The surface this nanobody covered lay near the C-terminal end of the ATP synthase epsilon chain from Rhodospirillales. It consisted of two helical stretches and the short loop between them, with oily side chains scattered among charged ones. In the starting model, CDR3 lay along the helices, while CDR2 and part of the framework met the region around the loop.

The target sequence: MLWPRASVWPKRRPERHGRAERSDHGMAAETILLEIVTPVRLMRSESVHLAVLPGESGNLGVLPRHAPLLSSLRPGTIDIHDERMKVVDQIFVEQGFVDVIPERCTVLAEVAIPMKDISRDYAEERLKRATDALMVAETFGARQGAERELRAAEAMTAAVDEYQKRQQG

The starting nanobody: EVQLLESGGGLVQPGGSLRLSCAASGRTSGIVAMAWFRQAPGKERELVSEIKSDGSTRYADSVKGRFTISRDNSKNTLYLQMNSLKPEDTAVYYCNAIVRMRRGLRSYWGQGTLVTVSS

Folding the sequences together gives this model.
């Protein structure tokens, strides 16, 4: 679903006289609401400084006041960055879409699992199972299903490798 | 990044023979299985035959005894010898390769070659 409201968005803010003109006693860095929804629940609802999403055509960086966007997602991580642009959280998603408006980024995903909850053993077993399924598939549908599962399992294994390096380092 | 190019399709009379070829190029050293699938008009694509890197083969029941799959590793080419062809064998034939990656497998498909068995 598209919300093509980009033409009604304000241009850049007017030039500022100084940072204090709009202070509310200690300005916080600007944020955008990130919601991650699965069929069974709202997995995440939090204000973030930057979310990087696994778009089908490449990673999508979503900052506050981002122009409207609707995109499909490939299996991969949503990376949540802090004010200093360091990754502070990662959520693995599969089979999803993102709907961005300037105030909110909504991710609709069949699967959303925080990377902290994904073990290497789980990811590797999933990859083995998908590999075995491809080797025995006798119909085109079964082969396509195994190929899709392999894409997801490969993405999950790669995400675990990166997440664990980040935790060690 | 394996590319597959089928050839050898054409028109043949019932009872005739035809040999299909599938030339593999790119990163072919990781191929662990190659196969022929076919799609007849109005039907789903189905497995015809498969050969694995260990040389083992399998065939759909409908082609056993008539079709022979083989592979020439020196040319990176898969073959399907089709004998005693029937009108029911009319289909687009697709080459498929399964390639080992660092942590998993990837499947690649050719564009297909048409085989028509008709009087």
């Amino acid at each position: 679903m598209l919300w093509p409201r980009a033409s009604v968005w304000p241009k850049r803010r007017p030039e500022r006289h100084g940072r204090a003109e709009r202070s509310d006693h200690g300005m916080a860095a600007e944020t955008i609401l990130l919601e991650i929804v699965t069929p069974v629940r709202l997995m995440r609802s939090e204000s973030v400084h930057l979310a990087v999403l696994p778009g089908e055509s490449g990673n999508l960086g979503v900052l506050p006041r981002h122009a409207p966007l609707l995109s499909s997602l490939r299996p991969g991580t949503i990376d949540i960055h802090d004010e200093r642009m360091k990754v502070v959280d990662q959520i693995f998603v599969e089979q999803g879409f993102v709907d961005v408006i300037p105030e909110r980024c909504t991710v609709l995903a069949e699967v959303a699992i925080p990377m902290k909850d994904i073990s290497r053993d789980y990811a590797e077993e999933r990859l083995k199972r998908a590999t075995d399924a491809l080797m025995v598939a006798e119909t085109f549908g079964a082969r396509q299903g195994a190929e899709r599962e392999l894409r997801a399992a490969e993405a999950m294994t790669a995400a675990v490798d990166e997440y664990q390096k980040r935790q060690q380092g | 990044e394996v590319q597959l190019l089928e050839s050898g399709g054409g028109l043949v009379q019932p009872g005739g023979s035809l040999r299909l070829s599938c030339a593999a190029s790119g990163r072919t050293s990781g191929i662990v299985a190659m196969a022929w699938f076919r799609q007849a008009p109005g039907k789903e694509r189905e497995l015809v035959s498969e050969i694995k890197s260990d040389g083992s083969t399998r065939y759909a029941d409908s082609v056993k005894g008539r079709f022979t799959i083989s592979r020439d590793n020196s040319k990176n080419t898969l073959y399907l010898q089709m004998n005693s062809l029937k009108p029911e064998d009319t289909a687009v034939y697709y080459c498929n390769a399964i390639v080992r990656m660092r942590r998993g497998l990837r499947s690649y498909w050719g564009q297909g070659t048409l085989v028509t068995v008709s009087s």

Residues are numbered sequentially along each chain, not by an antibody scheme. Here, every residue numbered 120 or higher belongs to the target, and the rest to the binder. All structures and binding effects below came from computation, not from experiment.

The first design was K52Y, in CDR2, where the lysine rested against the target's M135. It was predicted to weaken binding. The model could not place this variant reliably, so the cause was unclear, though a rigid ring may have fitted less easily than a flexible chain.

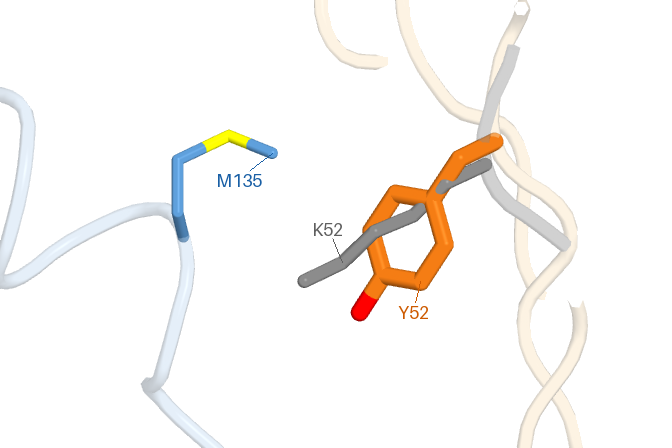
K52Y beside M135, with the old side chain in gray, the new one in orange and target residues in blue. Here and below, any dashes link polar atoms that lie close in one sampled model; some don't hold up in repeat predictions, and the text doesn't count them.

S107R changed a CDR3 serine that touched and hydrogen-bonded to the target's E147. The result was a large predicted loss, with no dependable binding geometry. Arginine might have paired with E147, but it would also have brought positive charge near the target's R143, a plausible source of repulsion.

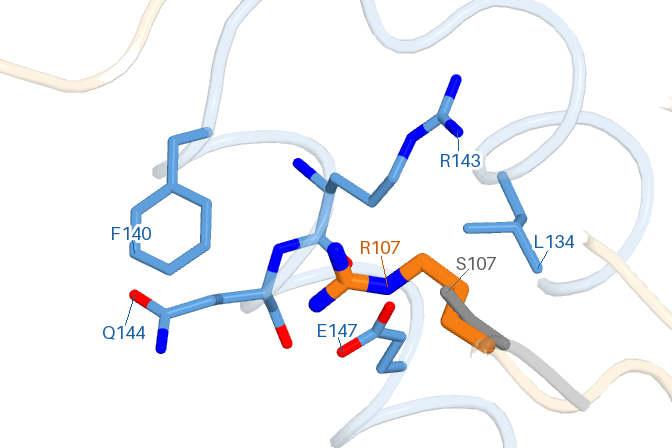
S107R laid onto the earlier design's pose, near target residues R143, Q144 and E147.

R103Y replaced a CDR3 arginine that formed a salt bridge with the target's D161, lay against T157 and sat near the like-charged R120. Predicted binding was essentially unchanged. The tyrosine spread over E154, T157, A158 and D161 and hydrogen-bonded to D161, perhaps making up for the lost ion pair.

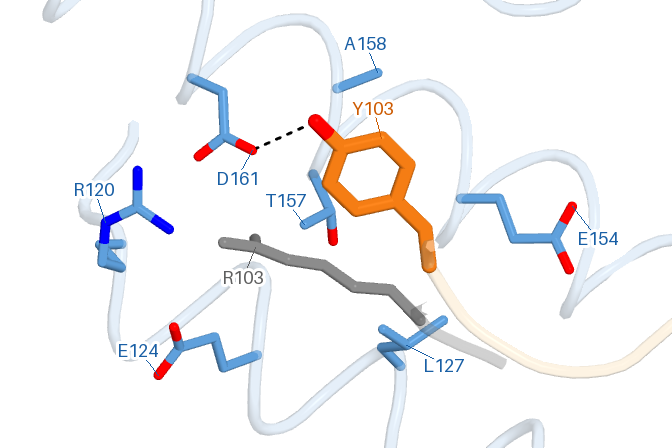
R103Y with target residues including R120, E154, T157, A158 and D161.

R103D reversed the charge of that same arginine, the partner of D161. This too was predicted to be harmless. The aspartate found a different salt bridge, to the target's R151, while binder L105 slipped off T131 and M135. With both charges and a ring accepted, position 103 appeared undemanding.

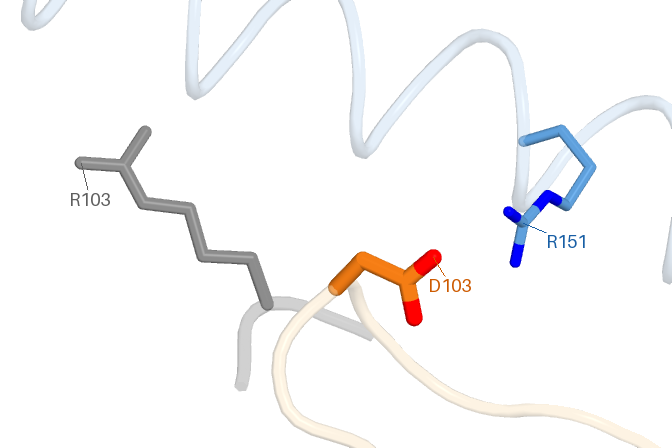
R103D and the target's R151, with the old binder laid onto the new pose.

Next door, G104R added a side chain where glycine had only grazed the target's L127, T131 and E154. It brought a predicted gain and became the running best. The arginine lay against E154 without forming a salt bridge, so added surface contact was a likelier explanation than charge pairing. Farther away, framework E44 picked up a hydrogen bond to the backbone of target G141.

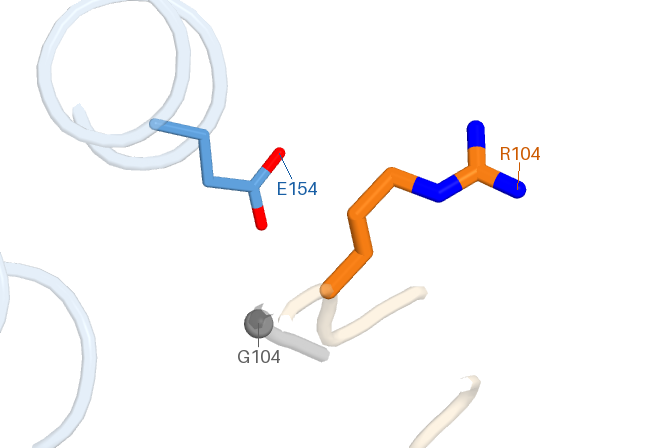
G104R and the target's E154, with the old binder laid onto the new pose.

On that background, L105Q altered a CDR3 leucine that leaned on the target's T131 and L134 and hydrogen-bonded to E154 through its backbone. The prediction barely moved. Glutamine kept the backbone bond, touched L134 and L150, and added a hydrogen bond to the T131 backbone. A polar residue of similar size could apparently serve as well as an oily one.

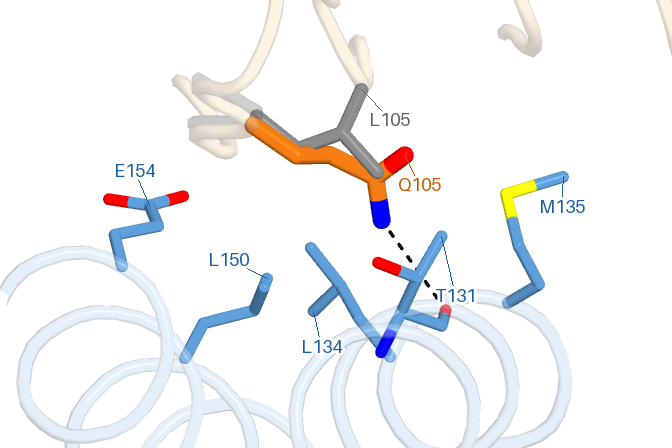
L105Q among target residues T131, L134, M135, L150 and E154.

R106F removed a CDR3 arginine that made a salt bridge with the target's E154 while lying against the positively charged R151. It was expected to reduce affinity sharply, and no trustworthy pose emerged. The salt bridge was probably worth much more than any relief from the neighboring like charge.

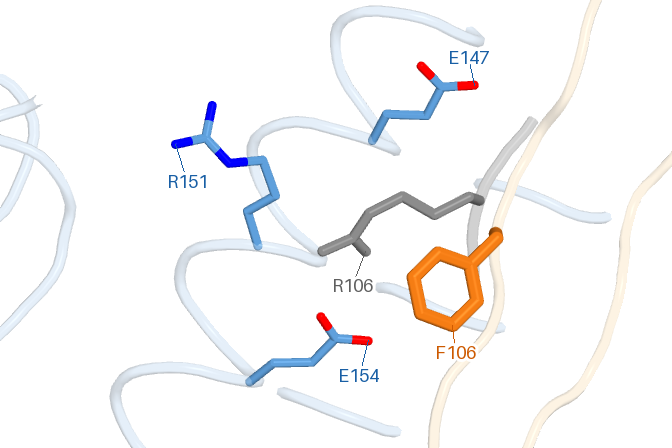
R106F near target residues E147, R151 and E154.

S107M lengthened the serine, which in the running best only brushed the target's L134, R143 and E147. The substitution was predicted to be neutral. Methionine settled against R143, Q144 and E147, but binder L105 lost touch with L134. An uncharged long chain seemed to fit here, although filling the space was not enough to help.

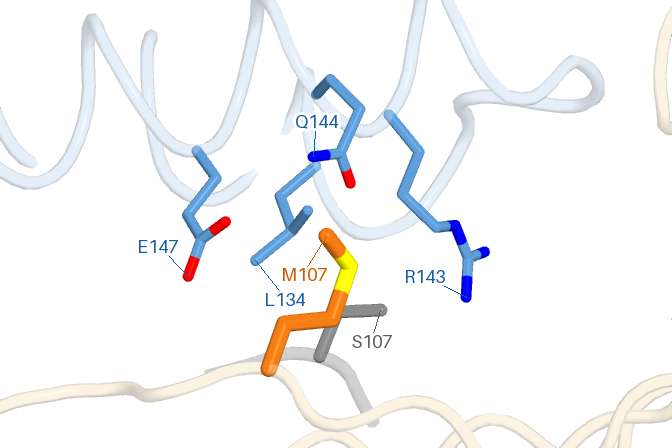
S107M with target residues L134, R143, Q144 and E147.

In CDR2, E50W replaced a glutamate that formed a salt bridge with the target's R143. The outcome was a predicted loss. Tryptophan contacted M135, V136 and R143, but the ion pair was gone and framework F37 and E44 both lost contact with T139. The bulky ring may have shifted the binder while giving R143 no good hydrogen-bond acceptor.

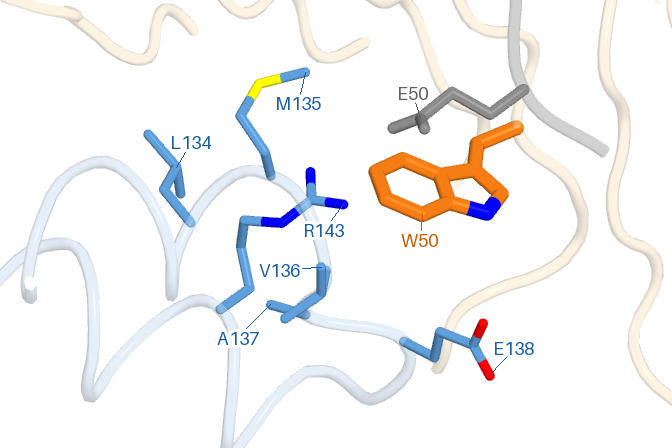
E50W with target residues including M135, V136, E138 and R143.

R106Y exchanged the arginine paired with the target's E154 for tyrosine. It was predicted to be very harmful, and the binder's placement was again uncertain. A hydroxyl did not rescue the aromatic ring, which supported the idea that this site needed arginine's charge or flexible reach.

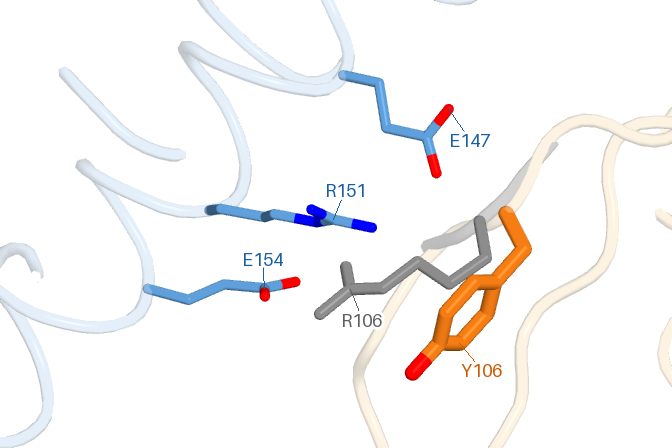
R106Y near target residues E147, R151 and E154.

L105Y put a ring in place of the leucine resting on the target's T131 and L134. This was predicted to weaken binding. Tyrosine kept the backbone bond to E154 and the contact with T131, but met M135 instead of L134. Since glutamine had been tolerated, size or shape was a likelier problem than polarity.

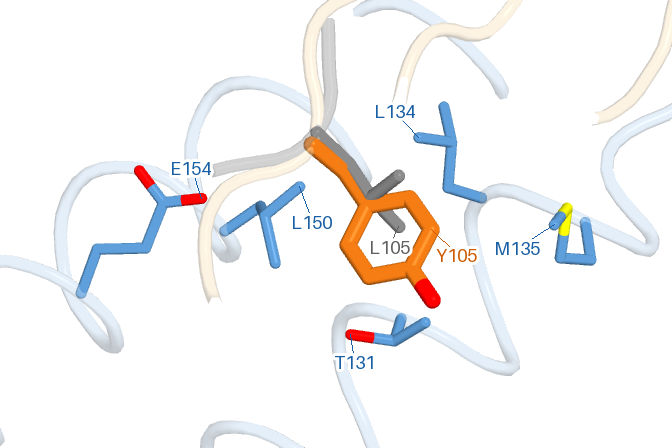
L105Y among target residues T131, L134, M135, L150 and E154.

E50K turned the acidic partner of the target's R143 into a base. A steep predicted loss followed, with no convincing model of the complex. Lysine would have faced R143 with binder R58 already close by, probably crowding too much positive charge into one spot.

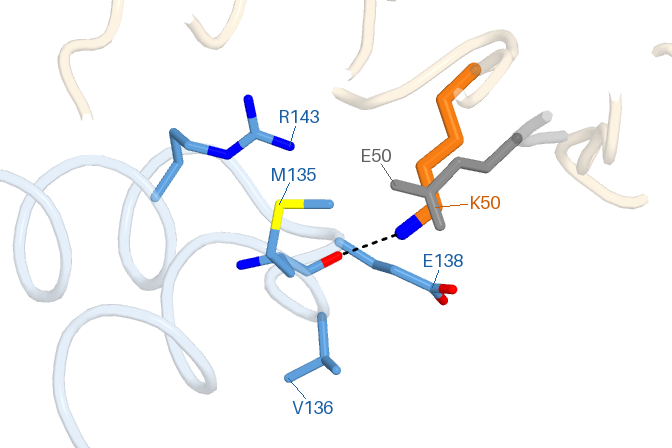
E50K near target residues M135, V136, E138 and R143.

E50Q swapped that same salt-bridging glutamate for its neutral amide. It was expected to enhance affinity and joined G104R in the running best. Glutamine still hydrogen-bonded to the target's R143 and also bonded to the backbone of M135, while binder R58 gained contact with V136. An amide can both accept and donate hydrogen bonds, so it could plausibly satisfy the arginine and a backbone carbonyl together, which glutamate, lysine and tryptophan could not.

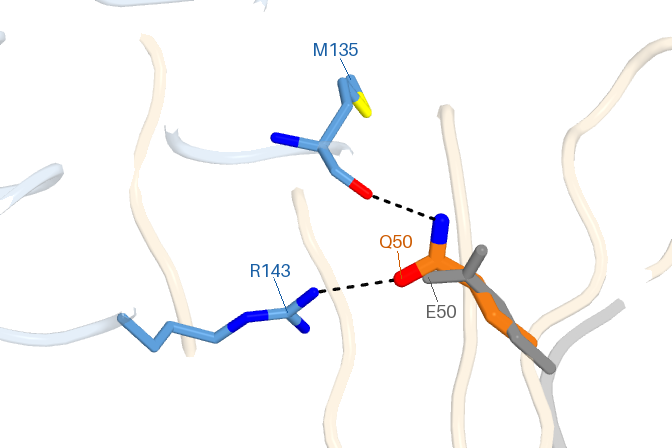
E50Q with target residues M135 and R143.

S107Q returned to the CDR3 serine, now only skimming the target's R143 and E147. The model predicted stronger binding, and this substitution was carried forward as well. Glutamine lay against R143 and E147 and hydrogen-bonded to Q144 and E147. It seemed to combine methionine's reach with a polar tip, while avoiding arginine's charge, although those two had been tried on earlier backgrounds.

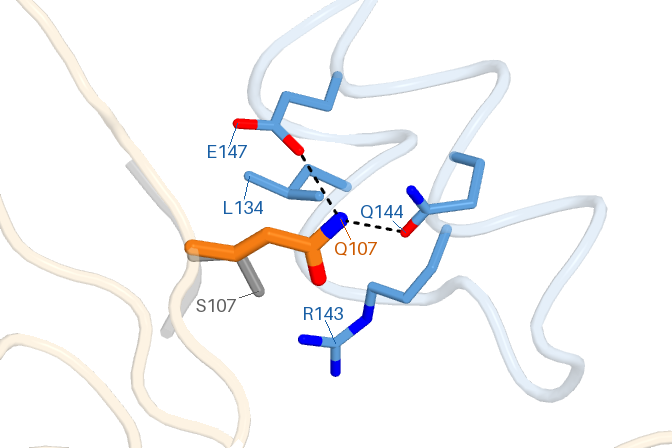
S107Q with target residues L134, R143, Q144 and E147.

R104W replaced the introduced arginine that lay on the target's E154. It was predicted to be harmless, but offered no gain, so arginine stayed. Tryptophan covered both E154 and T157, suggesting that a large side chain could work here without a positive charge.

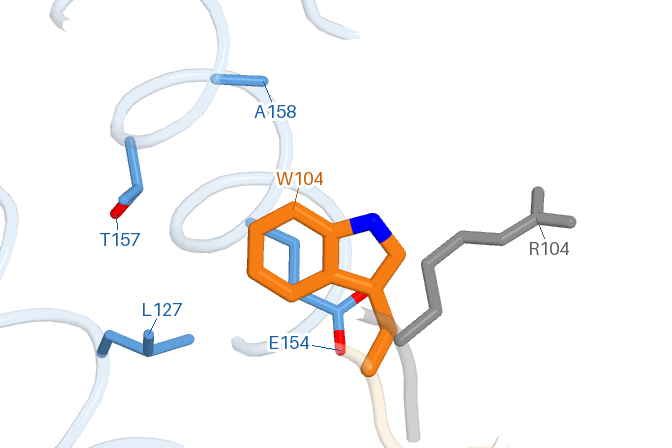
R104W with target residues L127, E154, T157 and A158.

R103K was a conservative change to the arginine paired with the target's D161. Expected affinity stayed about level. Lysine made the same salt bridge, in keeping with the tolerance already seen at this position.

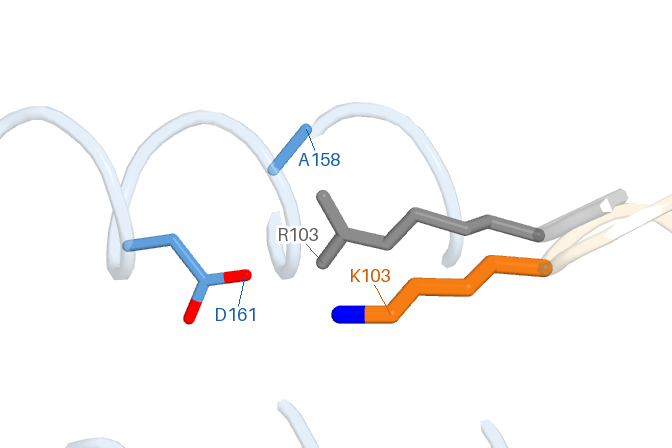
R103K with target residues A158 and D161.

R104N shortened the side chain resting on the target's E154. This time there was a predicted loss. Asparagine still touched E154, but binder L105 lost its backbone hydrogen bond to that residue, and binder A33 came away from M135. Taken with glycine, arginine and tryptophan, this suggested that a large residue at 104 helped seat the loop.

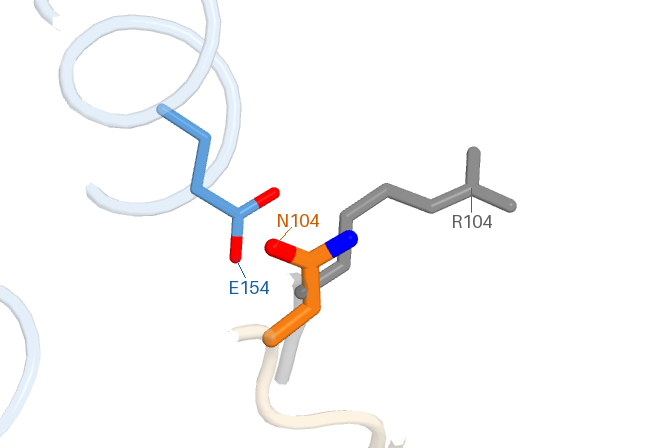
R104N beside the target's E154.

In CDR1, A33Y enlarged an alanine that sat against the target's M135. It was predicted to be harmful. Tyrosine kept that contact and hydrogen-bonded to R143, but binder Q50 lost its bonds to both M135 and R143, and binder K52 left M135. The ring appeared to gain its contacts by displacing more useful ones.

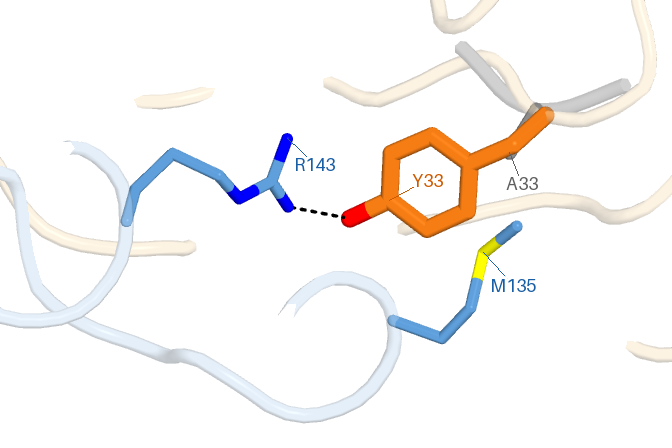
A33Y with target residues M135 and R143.

The best design overall carried E50Q, G104R and S107Q. It showed a large predicted gain over the starting nanobody, and its interface was modelled with confidence.

Its sequence: EVQLLESGGGLVQPGGSLRLSCAASGRTSGIVAMAWFRQAPGKERELVSQIKSDGSTRYADSVKGRFTISRDNSKNTLYLQMNSLKPEDTAVYYCNAIVRMRRRLRQYWGQGTLVTVSS

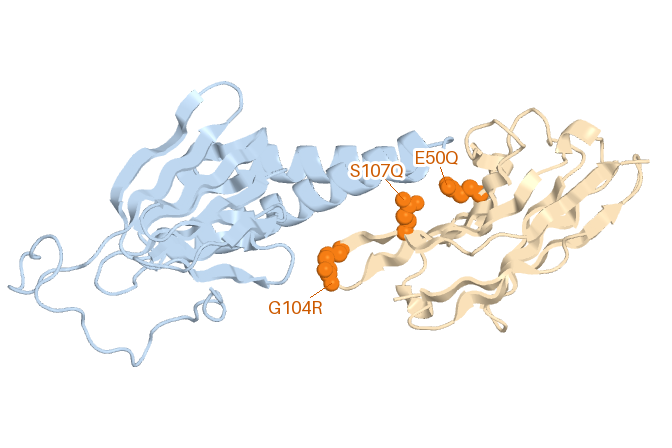
The final complex, with the target in pale blue, the binder in pale orange and the side chains that differ from the start as orange spheres.

For this target, the predictions favored a binder that surrounded R143 with neutral, hydrogen-bonding side chains. Glutamine suited position 50, where it linked R143 to the M135 backbone, and position 107, where it reached Q144 and E147. The other apparent anchor was the target's E154, which called for arginine at 106 to make a salt bridge and a large side chain, arginine or tryptophan, at 104. Position 105 accepted a medium-sized residue, oily or polar, and 103 tolerated everything tried.

Binder F37, I98 and W109 also lay against R143, N96 hydrogen-bonded to it, and E44, R45, L47 and R58 held the target's loop region, though none of these was tested by substitution. The predictions argued against adding positive charge near R143 at 50 or 107, replacing R106 with an aromatic residue, or shrinking 104. They also disfavored bulky rings at 33, 50, 52 and 105, around the target's M135, where smaller or more flexible side chains fared better.